Nanobody variants against a DUF1876 domain-containing protein

The surface this binder covers is mostly β-strand, with an exposed tryptophan among small aliphatic residues, threonines, several acidic side chains and an arginine. Loops and part of a helix complete the site. The target is a DUF1876 domain-containing protein from Actinomycetes, and the binder is a 116-residue nanobody.

Target sequence: MTDSPRKPKEWTVGVAVDEHEDQTRATAWLVWDERDVTGVGLARRNPKDEDVPVIGDELAVARALSDLARQLLAVTARDIEGVTHEHVASLE

Starting binder: QLQLVESGGGLVQAGGSLRLSCTASGSAELMGWFRQGPGKEREFVAVILVSSGRTYYVDSVKGRFTISRDNAKNTLYLQMNSLKSEDTAVYYCAAGTSSSPFTFYWGKGTRVTVSS

This is the structural model for those sequences.
Amino acid sequence: MTDSPRKPKEWTVGVAVDEHEDQTRATAWLVWDERDVTGVGLARRNPKDEDVPVIGDELAVARALSDLARQLLAVTARDIEGVTHEHVASLE
Amino acid sequence: QLQLVESGGGLVQAGGSLRLSCTASGSAELMGWFRQGPGKEREFVAVILVSSGRTYYVDSVKGRFTISRDNAKNTLYLQMNSLKSEDTAVYYCAAGTSSSPFTFYWGKGTRVTVSS
């Protein structure tokens, strides 16, 4: 049995960053096969850190992406359960 | 349970304009538009951060599409100008909240067909 050449799949993660006076909020999303996951990350603004806003952005984004990855793993766990019919604890 | 209802889709000639609307039954922190063309995956088009009003667009629509929101009517808009046949798709309204499952709420979609 021979397969035809296949195009690589491309998945796109989007991230939006919202800087507020007391915190930075980042929201990440991934949409595939008519499914989606989102992740949210927060970084509080310390008055001492007020002059370096990029640090808050980086931290919030990192947390949003980590949360997104965790949500995607939860989807994978449910998909595996659908195949094996056995409970799957969280994937690390 | 956030409900989203789109309207404004239709048939339009290339170079034309169309305005999509999406009415939400409640508040969201992020709202946006995605689209799915024939035989293609659903793709990001535009989002607006409700609190700050910041907007983000996919490169292929930047300068032609404008996302906006009327807070009093709790309604999201997508103004689509200089439409191309490649813009033909079902357009979906989407919303994200921090108080719900980690996924988007989706509308049922509105069809846009751009003819040459």

All structures and outcomes here are computed rather than measured, with each substitution's effect inferred from a predicted complex. Numbering is sequential along each chain and follows no antibody scheme. Each step makes a substitution in the incumbent, the best design so far, and only an improvement is carried forward.

The first step is R54→I, at a binder arginine that only grazes target V17. Relative to the incumbent, the substitution makes the nanobody a poorer predicted binder. The variant has no reliable placement on the target. So slight a contact does not explain the result, though a positive charge may be useful near target D18.

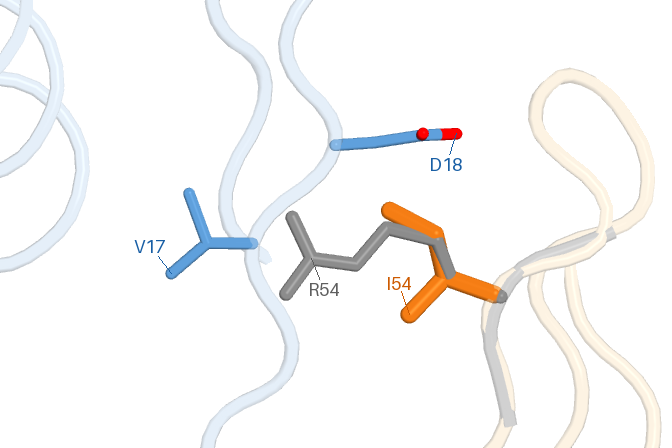
R54→I overlaid on the earlier pose near target V17 and D18, with the old side chain gray, the new one orange and target residues blue. In every panel, a dashed line is a polar contact in that particular model; the text follows the consensus of the predictions, so the two can differ.

Next is F102→N. Binder F102 pairs its backbone with that of target T38 and rests against Q71 on the target's helix. The asparagine form is predicted to perform better than the incumbent, and replaces it. N102 keeps those contacts and adds hydrogen bonds with target T38 and D67, while binder Q36 loses its bond to target E34. A compact amide plausibly suits this polar junction of strand and helix better than a bare phenyl ring.

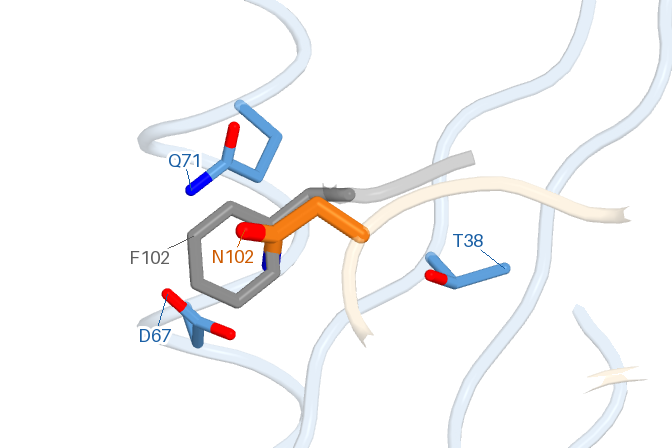
F102→N with target T38, D67 and Q71.

N102→L puts a hydrocarbon of similar size in place of the amide that meets target T38, D67 and Q71. If it goes ahead, the incumbent is expected to be by far the better binder, so N102 stays. The leucine variant cannot be positioned with confidence, which suggests that filling the same space is not enough.

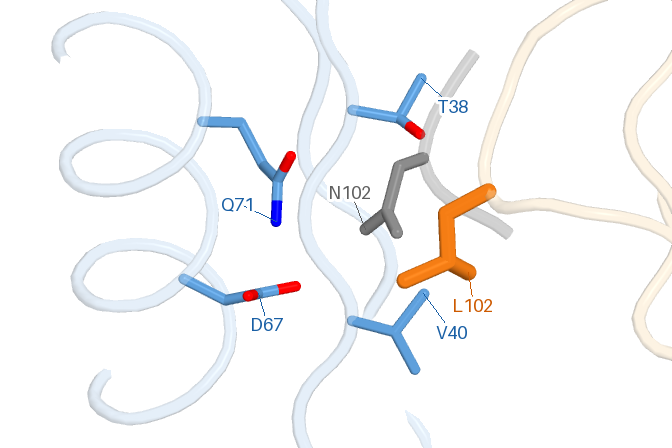
N102→L overlaid on the earlier pose, with target T38, V40, D67 and Q71.

S98→E changes a binder serine that just brushes target R25. The variant is modelled to engage the target about as strongly as the incumbent, and is not kept. E98 also makes only glancing contact with R25. The charges are complementary, but no salt bridge forms, which may be why little changes.

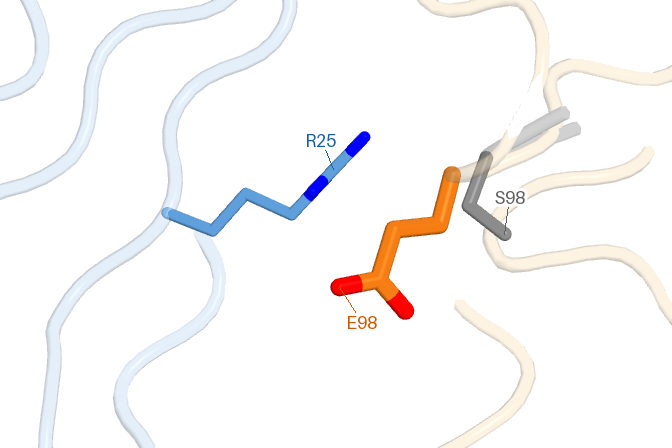
S98→E beside target R25.

F104→Y adds a hydroxyl to a binder ring that lies against target W29, D36 and T38, at a residue whose backbone also bonds to D36. This makes the nanobody a far poorer predicted binder than the incumbent. No dependable complex emerges. The ring may sit too snugly to accept an extra atom, particularly a polar one that must shed water.

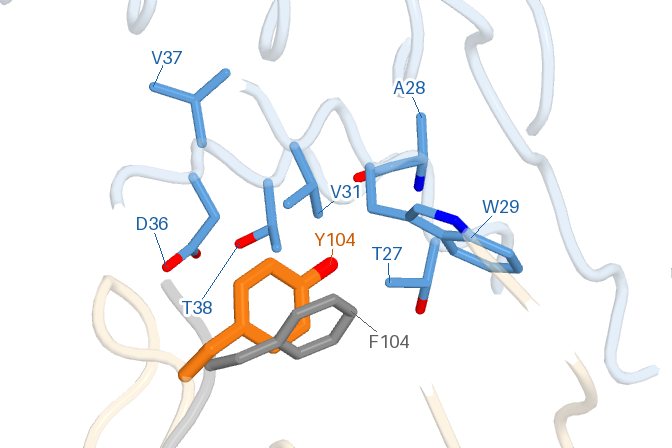
F104→Y overlaid on the earlier pose, with target residues including W29, D36 and T38.

S52→Y enlarges a binder residue that, in the incumbent, is in only light contact with target D18. The tyrosine form is predicted to perform far worse than the incumbent. Its position on the target is uncertain, and one reasonable inference is that a large ring lacks room where the serine fits.

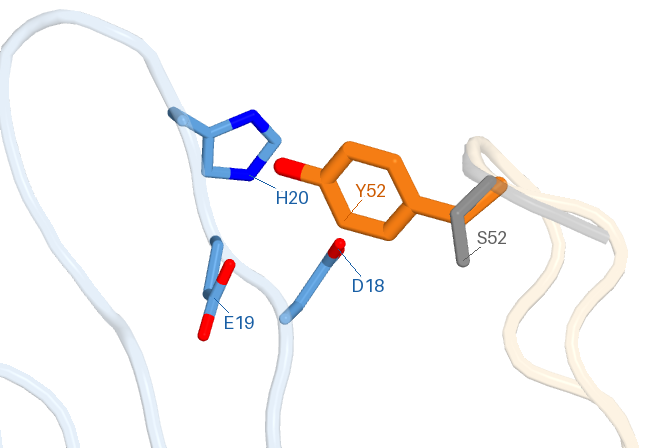
S52→Y overlaid on the earlier pose, with target D18, E19 and H20.

N102→S shortens the binder residue that bonds to target T38 and D67 and leans on Q71, while keeping it polar. With this substitution, the incumbent is expected to remain much the better binder. The variant yields no trustworthy arrangement. Polarity alone seems insufficient, and serine may be too short to reach the helix.

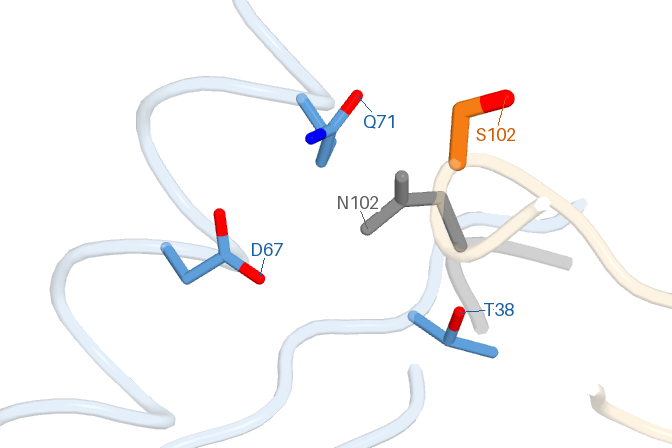
N102→S with target T38, D67 and Q71.

T103→S removes a methyl group from a binder residue that hydrogen-bonds to target D36 and, through its backbone, to T38. The variant's predicted engagement is about as strong as the incumbent's, and threonine stays. S103 retains the backbone bond but loses the one to D36, so that side-chain bond appears to contribute little.

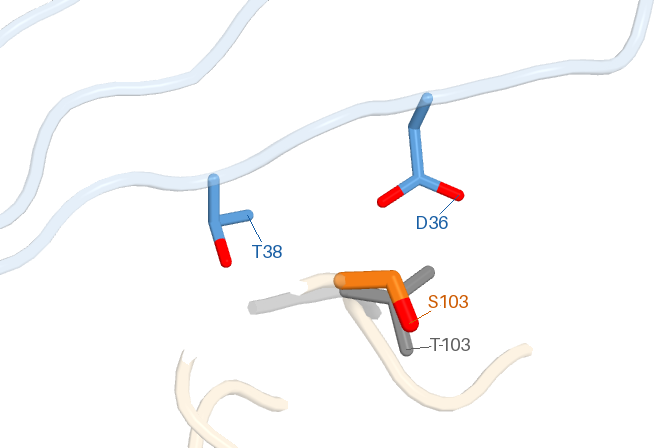
T103→S with target D36 and T38.

L49→F introduces a ring where the binder's leucine sits against target A16 and D18. Relative to the incumbent, it makes a better predicted binder, and it is carried forward with N102. F49 covers target V17 as well as A16 and D18. Nearby, binder R54 gains a salt bridge to D18 and binder Y56 settles against V17, while binder S51 loses a hydrogen bond to D18. The broad, flat ring probably fits the strand better, and its neighbours' adjustments may supply part of the gain.

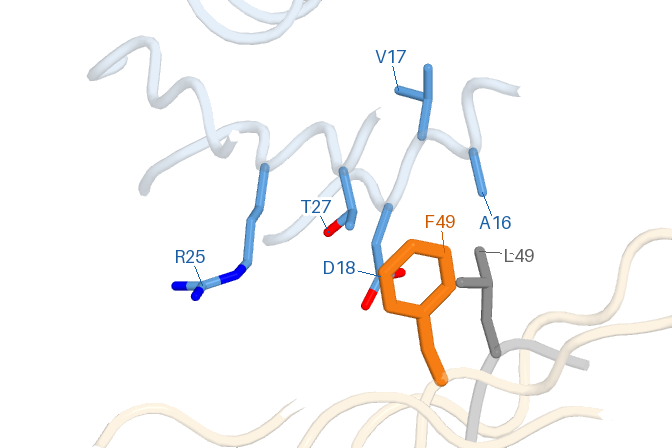
L49→F with target A16, V17, D18, R25 and T27.

F49→H keeps a ring over target A16, V17 and D18 but makes it smaller and polar. The histidine form is computed to perform far worse than the incumbent, and no clear binding geometry is found. Since leucine also supports a complex, the position seems to need hydrophobic surface more than aromaticity.

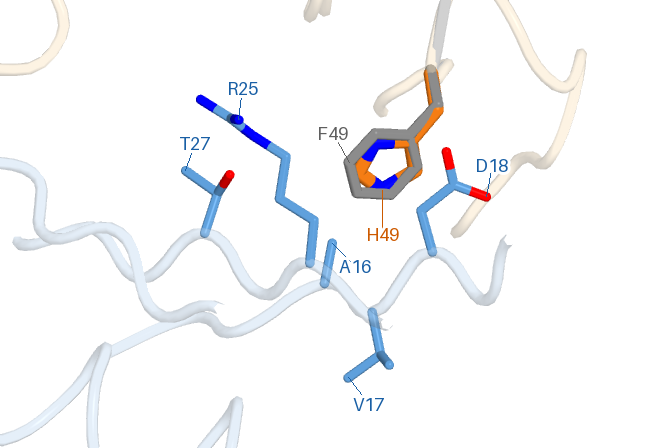
F49→H overlaid on the earlier pose, with target A16, V17, D18, R25 and T27.

L30→T alters the binder leucine that rests on target T27. If it goes ahead, the incumbent is expected to be the better binder, so leucine stays. T30 scarcely reaches T27. The shorter, more polar side chain probably gives up useful nonpolar contact with the target threonine.

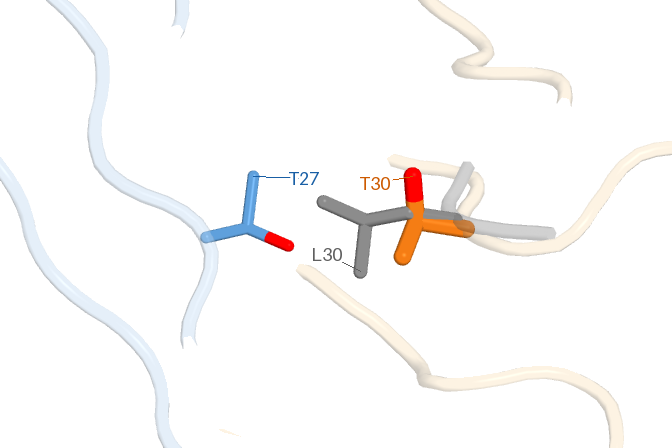
L30→T beside target T27.

R54→Y replaces the binder arginine that now forms a salt bridge with target D18. The variant is modelled to engage the target far less strongly than the incumbent, and cannot be placed reliably. Both isoleucine and tyrosine remove the positive charge, consistent with its being valuable beside this acidic stretch of the target.

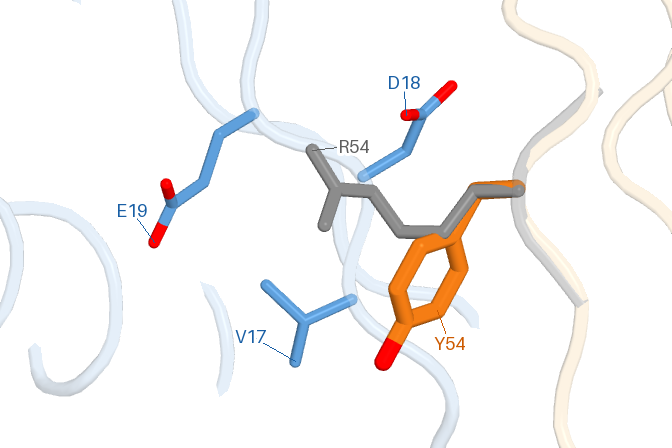
R54→Y overlaid on the earlier pose, with target V17, D18 and E19.

L30→H puts a polar ring at the binder's contact with target T27. The result is a far poorer predicted binder than the incumbent. H30 only skims T27, and other binder contacts disappear: F49 with target V17, the R54 salt bridge to target D18, and the P101 backbone bond to target T38. Binder E29 gains some packing against target R25. Taken with the threonine result, this suggests that leucine's fit on T27 helps seat the binder.

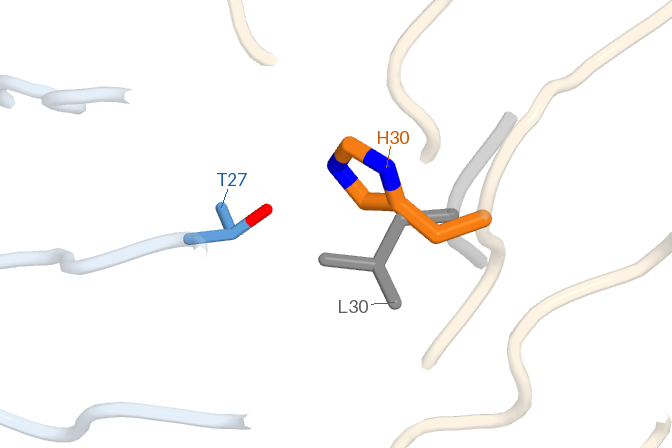
L30→H beside target T27.

N102→Y exchanges the binder asparagine, by now hydrogen-bonded to target T38, D67 and Q71, for a phenol. The tyrosine form is predicted to perform on a par with the incumbent, which is retained. Y102 keeps just the backbone pairing with T38 and the packing against Q71, so the bond to D67 is evidently dispensable. Asparagine and tyrosine both combine reach with a polar end, which may be what matters. The contacts do not settle this, since tyrosine's are the same as those of the original phenylalanine.

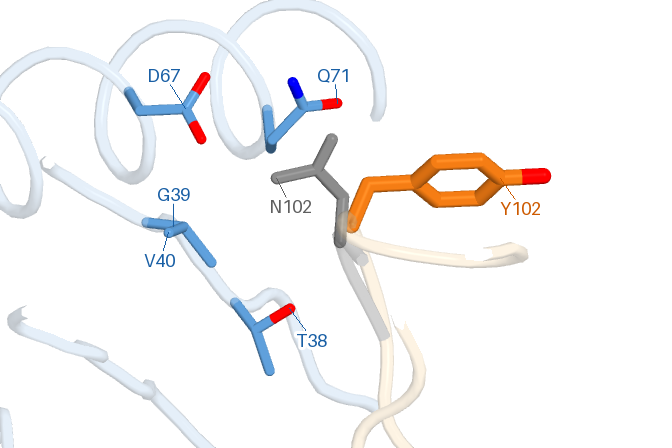
N102→Y with target T38, G39, V40, D67 and Q71.

F104→T swaps the binder ring lying on target W29, D36 and T38 for a small branched side chain. If the swap is made, the incumbent is expected to bind far better. No credible pose results, probably because threonine cannot cover the same surface. With tyrosine also disfavored, the position looks closely matched to phenylalanine.

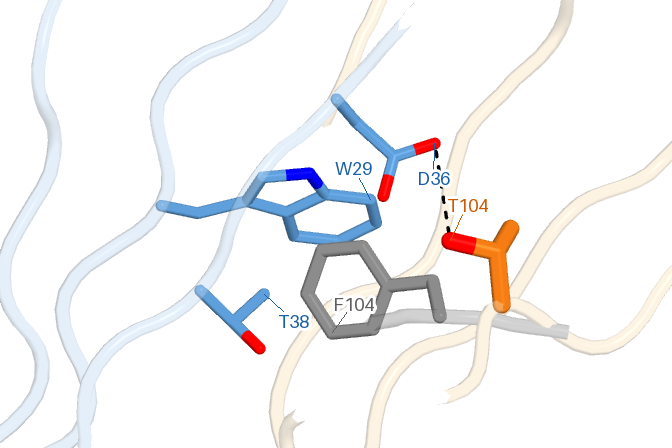
F104→T with target W29, D36 and T38.

E29→D shortens the binder acid that forms a salt bridge with target R25. The variant is computed to engage the target about as strongly as the incumbent, and E29 stays. D29 preserves the bridge and also lies against R25, while binder N102 loses a side-chain bond to the backbone of target T38. The flexible arginine can apparently accommodate either length.

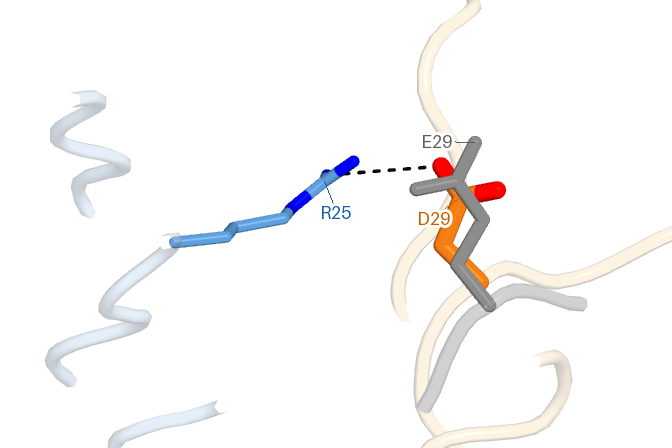
E29→D beside target R25.

V47→L adds a carbon to a binder side chain that touches target W29. The substitution gives a predicted binder roughly equivalent to the incumbent, so valine is retained. L47 meets the same tryptophan and finds no new partner, suggesting that there is some spare room but little to gain from filling it.

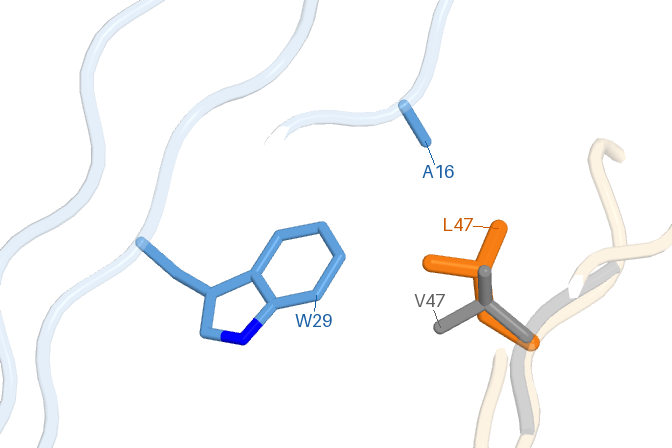
V47→L with target A16 and W29.

S98→D places a short acid at a binder position that has no steady target contact in the incumbent. The aspartate form is predicted to perform better than the incumbent, and is kept. D98 forms a salt bridge with target R25, while binder E29 loses its own bridge to R25 and binder Y56 loses its packing on target V17. Since glutamate at 98 is neutral, aspartate's length may place the charge more suitably. That comparison is imperfect, because the glutamate variant lacks F49.

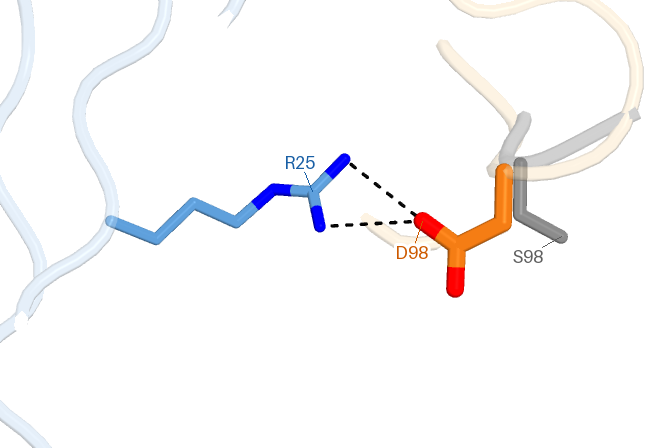
S98→D beside target R25.

The best design overall carries L49→F, S98→D and F102→N. It is predicted to bind far better than the start, with moderate confidence in the modelled interface.

Final binder: QLQLVESGGGLVQAGGSLRLSCTASGSAELMGWFRQGPGKEREFVAVIFVSSGRTYYVDSVKGRFTISRDNAKNTLYLQMNSLKSEDTAVYYCAAGTDSSPNTFYWGKGTRVTVSS

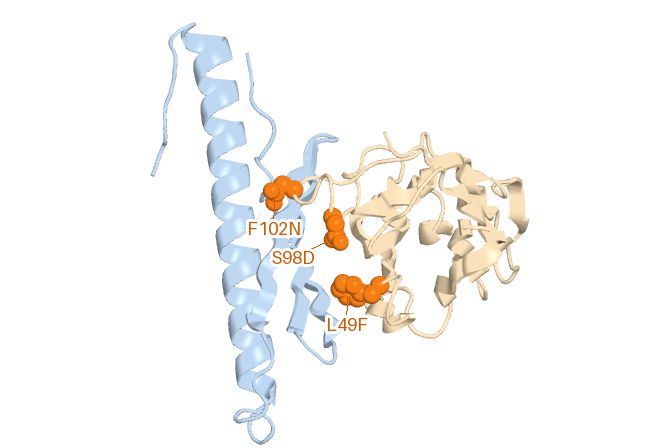
The whole final complex, with the target pale blue, the binder pale orange and the side chains that differ from the start as orange spheres.

The predictions favor a binder that covers target W29 and V31 with largely hydrophobic side chains. Binder F34, F44, V47, F104 and W106 supply most of that cover, although only 47 and 104 are varied here. Position 47 accepts valine or leucine, while 104 strongly prefers phenylalanine to tyrosine or threonine. Binder residues 101 to 104 hold target D36 and T38 through backbone hydrogen bonds, with either threonine or serine at 103. At 102, facing the target's helix, asparagine or tyrosine is favored, and leucine and serine are best avoided.

Across the rest of the sheet, the predictions favor binder F49 over target A16 to D18, binder L30 on target T27, and a small residue such as serine at binder position 52. Charges do best when paired: binder R54 with target D18, and binder D98 with target R25. Either acid serves at binder position 29, at least before D98 is present. The changes to avoid in this region are polar replacements at 30 and 49, a bulky ring at 52 and loss of the arginine at 54.